# Fitting a helical minibinder to a DUF6869 protein

A tryptophan ends the chain of our target, a DUF6869 domain-containing protein from Verrucomicrobiae. It shares the binding site with a second tryptophan, small helical residues and several charges.

Target sequence: MDLPQPTVEELAASWLSGEDYTMSDGVFDAPEMAWQAILKIMQHALTDKQLALLAAGPLETLLAHHGVEFIDRIEAEAKRSPSFAHLLGGVWRREMDPALWQRVQTARGGKSW

Starting binder: SNVTREEIKEKLKEVLGDMLSDEEIEDAVDELVEKYGDGMTELQLEVEIHVLRLEIERERAKQ

Predicted complex (target, then binder):
């Protein structure tokens, strides 16, 4: 019996359609897939609300629960993509350790929004 | 649990206090409480603050 998992593209499309603004299982159970879906979503033109939801929802949650695992990749993507660096401006510190938070702030390069 | 009026006000002052007067903060709190009642979540508050900040910055850039 075959129970297919969503592809990264299917997850991103579902999020963009408004079906799952939180990626409800992806960040906690499959953080790698959630990371790839965030990157796929960023390939689209986003409204202000979508950008805010992406930052405050899945990206902030990924950093809060898996930040040490992903911070090197977050830094690299922010250097490669000004749009991703801008997205980081919508991430609040929450419970992040000071060292992780400092790296996030450095990676975004500008002021928060 | 959902955010209270005082939590909404405190967060707005923390994030937007350098952009809005105390009177404008009170107006924004009133609008959010009217929109969400007592049902606003922390995620909704963060998103509303982000959207408001982006709108303010765009308006000021037109000046």
């Amino acid at each position: 019996m075959d129970l297919p998992q969503p592809t990264v593209e299917e997850l991103a499309a579902s999020w963009l359609s408004g079906e799952d603004y939180t990626m409800s299982d992806g960040v906690f159970d499959a953080p790698e897939m959630a990371w790839q879906a965030i990157l796929k979503i960023m390939q689209h033109a986003l409204t202000d609300k979508q950008l805010a939801l992406l930052a405050a929802g899945p990206l902030e949650t990924l950093l809060a629960h898996h930040g040490v695992e992903f911070i090197d990749r977050i830094e690299a993507e922010a250097k490669r993509s000004p749009s991703f660096a801008h997205l980081l401006g919508g991430v609040w510190r929450r419970e992040m350790d000071p060292a992780l938070w400092q790296r996030v702030q450095t990676a975004r390069g500008g002021k928060s929004w | 649990s959902n955010v209270t009026r005082e939590e909404i006000k405190e967060k707005l002052k923390e994030v937007l206090g350098d952009m809005l007067s105390d009177e404008e903060i009170e107006d924004a709190v009133d609008e959010l409480v009217e929109k969400y009642g007592d049902g606003m979540t922390e995620l909704q508050l963060e998103v509303e603050i982000h959207v408001l900040r982006l709108e303010i910055e765009r308006e000021r850039a037109k000046q």

All structures and binding outcomes here are computed, not measured. The 63-residue binder meets the target mainly through its helix 3. Each candidate makes replacements in the baseline, the best binder so far, and is compared with it.

## Helix 3 and the terminal tryptophan

Which way does R58E move predicted binding?

Result: Downward. Near the end of helix 3, R58 forms a salt bridge with the target's D48. Glutamate keeps no steady contact, probably because it shares the aspartate's negative charge.

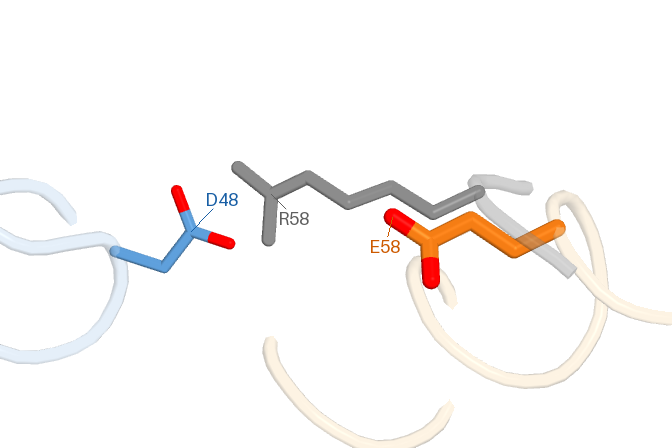
R58E beside the target's D48, with the old side chain gray, the new one orange and target residues blue. These views use one predicted model apiece and draw its polar contacts as dashes; only those that persist from model to model count as bonds in the text.

Does R53A strengthen or weaken the modelled complex?

Result: It strengthens it, and becomes the baseline. Both side chains rest against the target's W113, and the binder's H50 actually loses a hydrogen bond to that residue's backbone. Perhaps a methyl group accommodates the ring more easily than a long, flexible arginine.

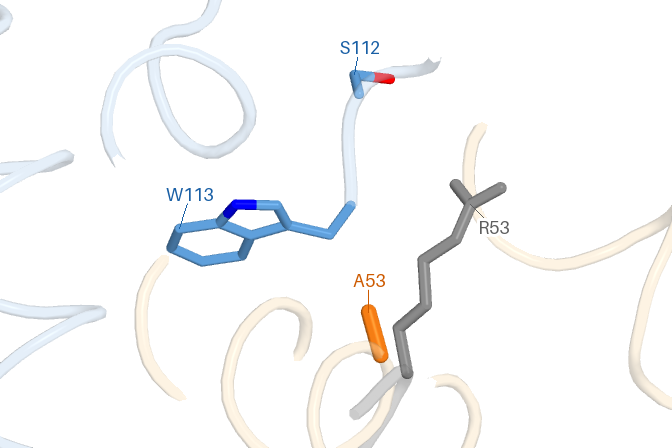
R53A with the target's S112 and W113.

Do E46I, V47M and L54Y together do anything to predicted binding?

Result: Yes, they weaken it greatly. In the baseline, E46 pairs with the target's R94, V47 touches the target's A52 and L53, and L54 lies against its D48 and W113. The candidate has no reliable placement, so we cannot separate the lost charge from the added bulk.

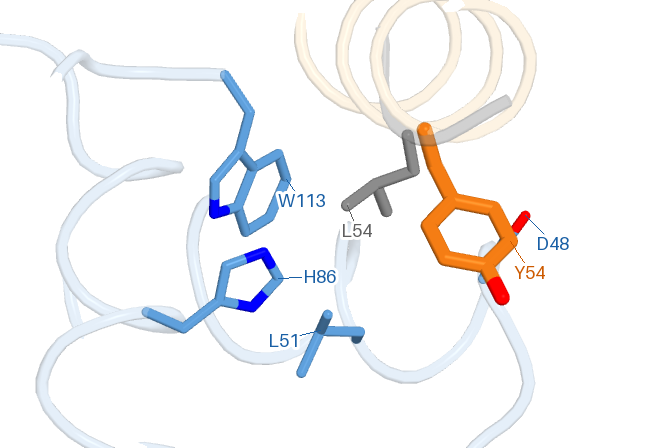
L54Y, overlaid on the earlier pose, with the target's D48, L51, H86 and W113.

Do E46V, V51E and L54Y hurt or help predicted binding?

Result: They hurt badly, and the binding mode is again uncertain. V51 previously leaned on the target's K49, and offering that lysine an acid does not rescue the combination. Both triple replacements remove E46 and introduce Y54, making these suspects, though neither is isolated.

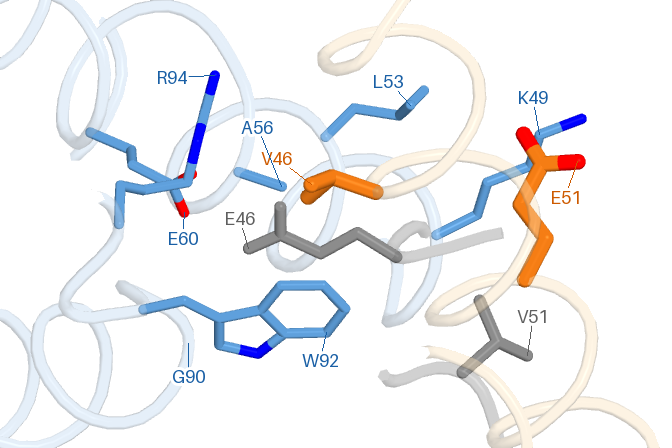
E46V and V51E with the target's K49, L53, A56, E60, G90, W92 and R94.

In which direction does E57N shift predicted binding?

Result: Sharply upward, giving a new baseline. Glutamate only grazes the target's H86, and asparagine only grazes its W113. These contacts do not explain the gain, though shedding a negative charge at the edge of the site may help.

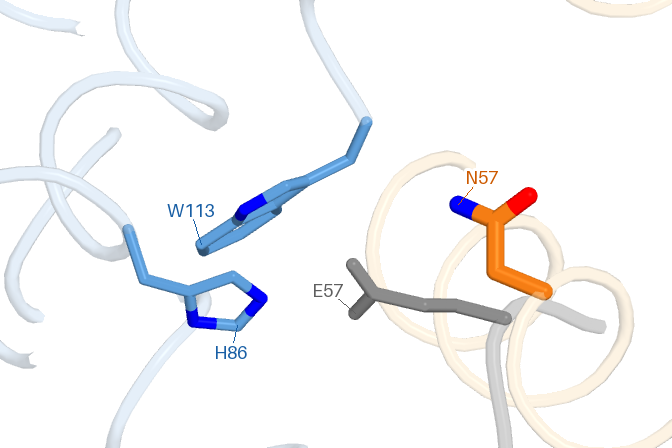
E57N with the target's H86 and W113.

## The centre of the interface

Is the modelled complex stronger or weaker with L43F, H50R and N57G?

Result: Stronger, and all three carry forward. At the start of helix 3, L43 touched only the target's A56, whereas phenylalanine covers its L53, A56 and G57. Like histidine, R50 contacts the target's A52 and both tryptophans and hydrogen-bonds to its G90 backbone. It also reaches the target's A56 and forms a salt bridge with E60, despite nearing the positive R94.

The binder's G57 has no steady contact, while its E48 gains a salt bridge with the target's K49. Broader packing and better charge pairing may both contribute, but no single replacement can take the credit.

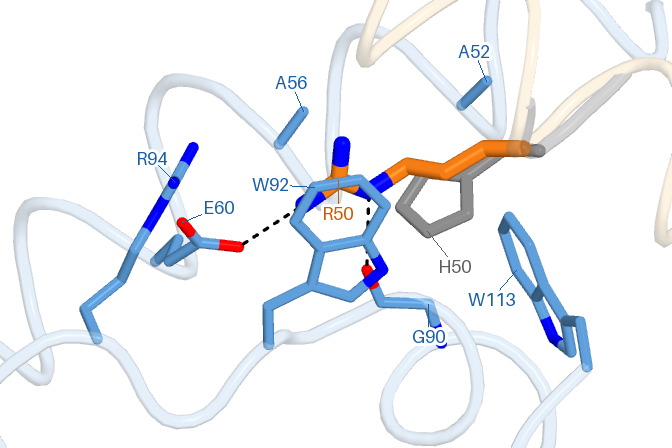
H50R with the target's A52, A56, E60, G90, W92, R94 and W113.

Does R50Q make any difference to predicted binding?

Result: Yes, it weakens it severely. The binder adopts another pose, with glutamine hydrogen-bonding to the target's K49 and touching its L53. Shorter and uncharged, glutamine apparently cannot hold arginine's place by the tryptophans and the target's E60.

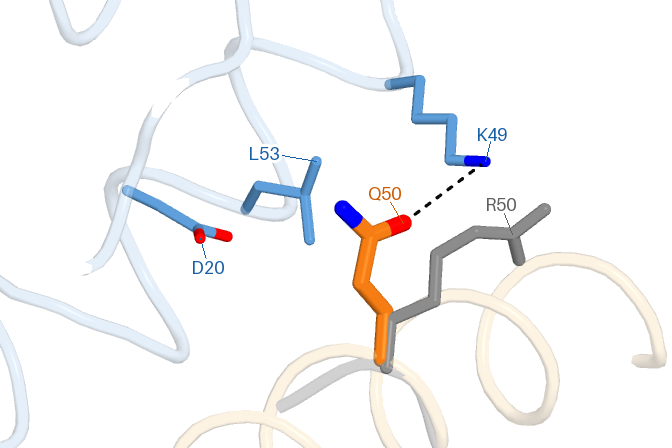
R50Q, with the old binder overlaid on the new pose, beside the target's D20, K49 and L53.

Is A53F a help or a hindrance to predicted binding?

Result: A large hindrance. Phenylalanine touches the target's W113 just as alanine does, so the contacts alone give no reason. Since alanine also outperforms arginine, we can infer that space here is tight.

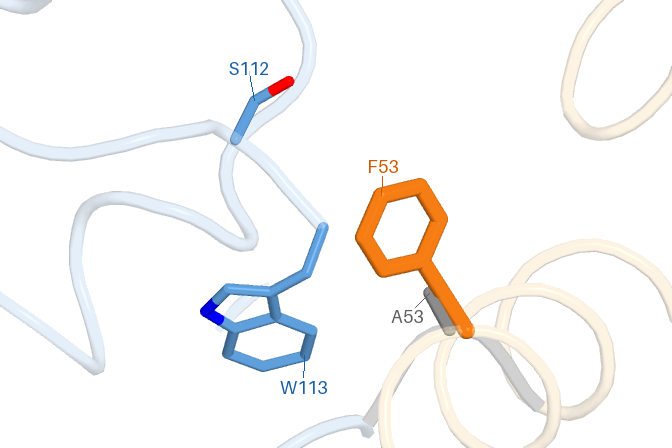
A53F with the target's S112 and W113.

## The aspartate edge and the tryptophan loop

Does predicted binding rise or fall with R58H?

Result: It stays about level, so we keep R58. Histidine trades the salt bridge with the target's D48 for a hydrogen bond. The binder's V51 loses touch with that aspartate, but its E55 also escapes the like charge, which may offset the losses.

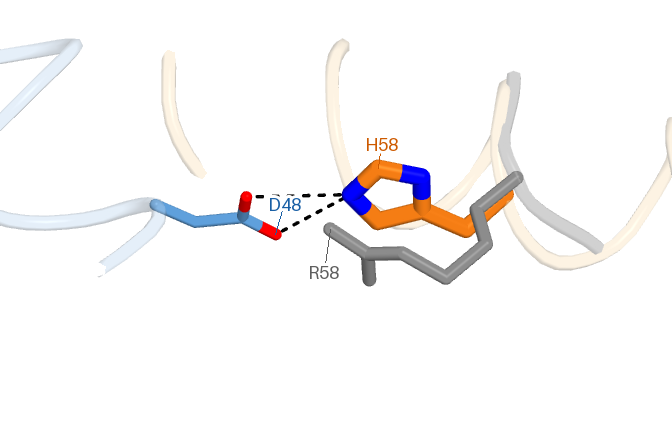
R58H with the target's D48.

Do E46Q, L54M and R58K tighten or loosen the modelled complex?

Result: They loosen it. Q46 still touches the target's W92, but its link to R94 becomes a neutral hydrogen bond. M54 keeps the target's D48 and W113 but misses L51, which leucine reaches in this baseline. K58 preserves the salt bridge. Each replacement looks conservative, and we cannot apportion the loss.

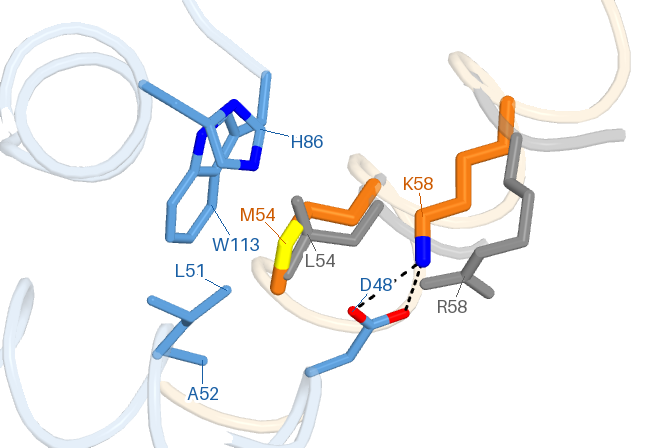
L54M and R58K with the target's D48, L51, A52, H86 and W113.

Does R50I affect predicted binding at all?

Result: Yes, it weakens it drastically, leaving no dependable pose. Isoleucine is hydrophobic, but its side chain can neither pair with the target's E60 nor donate a hydrogen bond to the G90 backbone. This spot seems to need polar reach as well as packing.

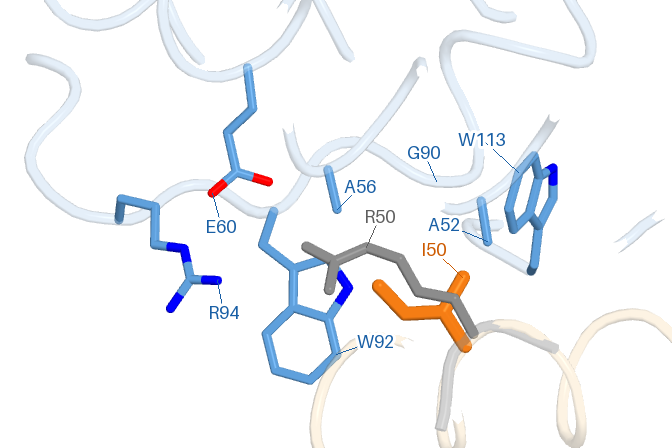
R50I with the target's A52, A56, E60, G90, W92, R94 and W113.

Does E46P aid or harm predicted binding?

Result: It harms it greatly. Proline still touches the target's W92, but the salt bridge with R94 disappears, and the binder's F43 loses all three of its target partners. Lacking a backbone NH, proline may distort this turn of helix 3.

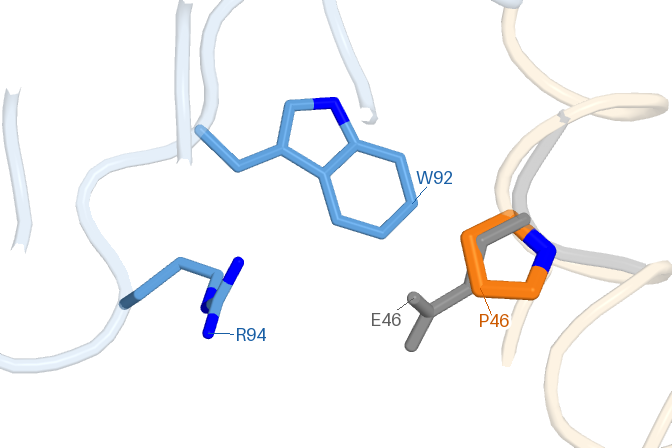
E46P with the target's W92 and R94.

Where do Y36T, V47I and R58Y take predicted binding?

Result: Downward. On helix 2, Y36 only brushes the target's K49, and threonine has no lasting contact. I47 adds the target's A52 to valine's partners, K49 and L53. Y58 swaps the salt bridge with the target's D48 for packing and a hydrogen bond. Meanwhile, the binder's F43 leaves the target's A56 and G57, so gains in one place may cost fit elsewhere.

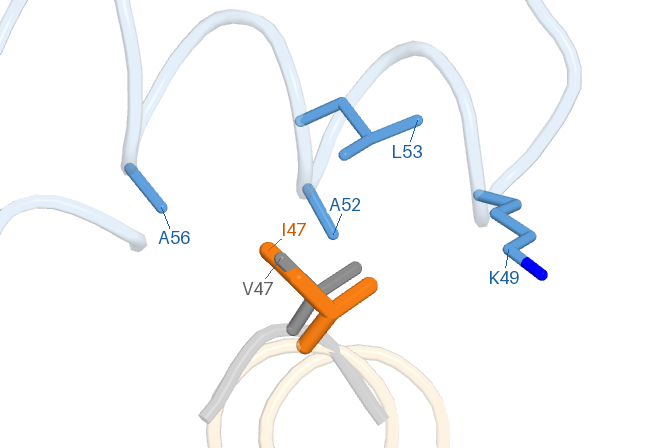
V47I with the target's K49, A52, L53 and A56.

Does L54V reinforce or weaken the modelled complex?

Result: It weakens it greatly. Valine retains the target's D48 and W113 but falls short of L51. Methionine also misses that contact in its triple replacement, suggesting that leucine's particular shape matters. Valine's lower preference for helices may add to the cost.

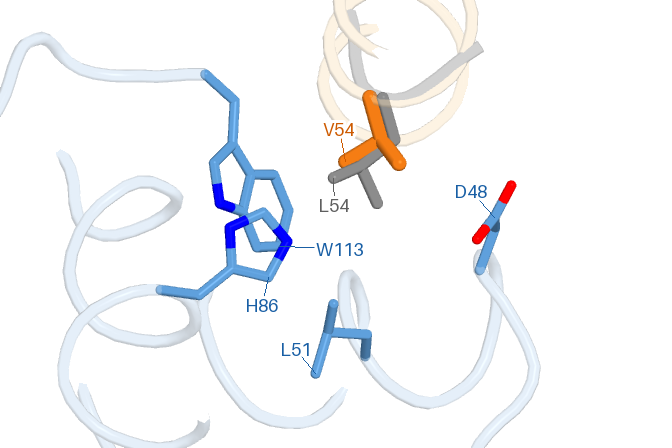
L54V with the target's D48, L51, H86 and W113.

## The flanks and their link to the centre

Does F43Q have any effect on predicted binding?

Result: Yes, it weakens it. Glutamine keeps none of phenylalanine's contacts with the target's L53, A56 and G57. Small alanine and glycine residues leave a shallow surface that probably suits a flat, nonpolar ring better than an amide.

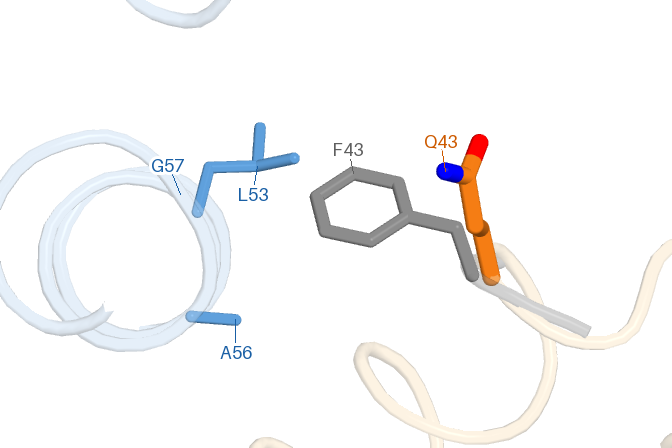
F43Q with the target's L53, A56 and G57.

Does K11R hurt or help predicted binding?

Result: Neither to any clear degree, so K11 stays. From helix 1, lysine lies against the target's W92. Arginine gives up that contact and approaches the like-charged R94 at little apparent cost, suggesting that this position is peripheral.

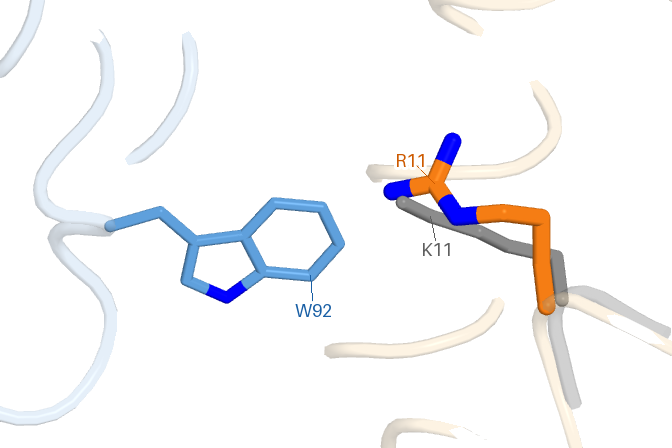
K11R with the target's W92.

In which direction do Y36V, F43L and R50Y send predicted binding?

Result: Steeply downward, with no trustworthy pose. The candidate gives up the ring over the target's L53, A56 and G57, the arginine paired with its E60, and a light touch on its K49. Leucine at binder position 43 docks well in earlier baselines, so Y50 is the likelier cause, although it is not tested alone.

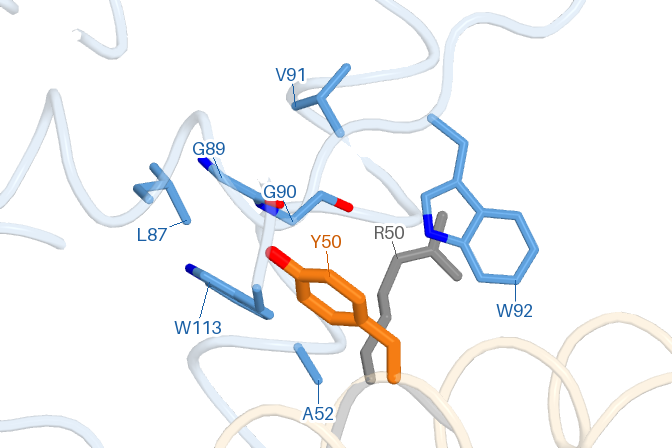
R50Y, overlaid on the earlier pose, with the target's A52, L87, G89, G90, V91, W92 and W113.

## What the target wants

The best design carries L43F, H50R, R53A and E57G, the last by way of asparagine. It is predicted to bind far better than the starting binder, with a confidently modelled interface.

Final binder: SNVTREEIKEKLKEVLGDMLSDEEIEDAVDELVEKYGDGMTEFQLEVEIRVLALEIGRERAKQ

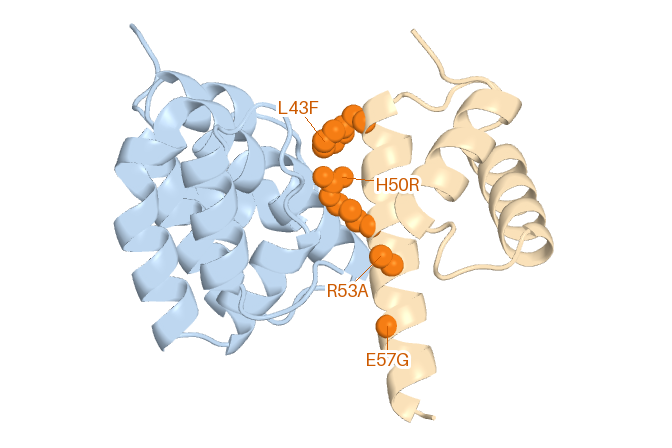
The final complex, with the target pale blue, the binder pale orange and side chains that differ from the start as orange spheres.

The predictions favor a binder centred on R50, which contacts both target tryptophans and reaches the target's E60 and G90 backbone. Around it, they favor an aromatic ring at binder position 43, a small alanine at 53 and leucine at 54. They also favor an acid at 46 facing the target's R94, and arginine or histidine at 58 facing its D48. Binder position 57 does well with small neutral residues, while 11 accepts lysine or arginine.

In the binder, the predictions argue against glutamate at 57 or 58, bulk at 53, valine at 54, proline at 46, and glutamine or isoleucine at 50.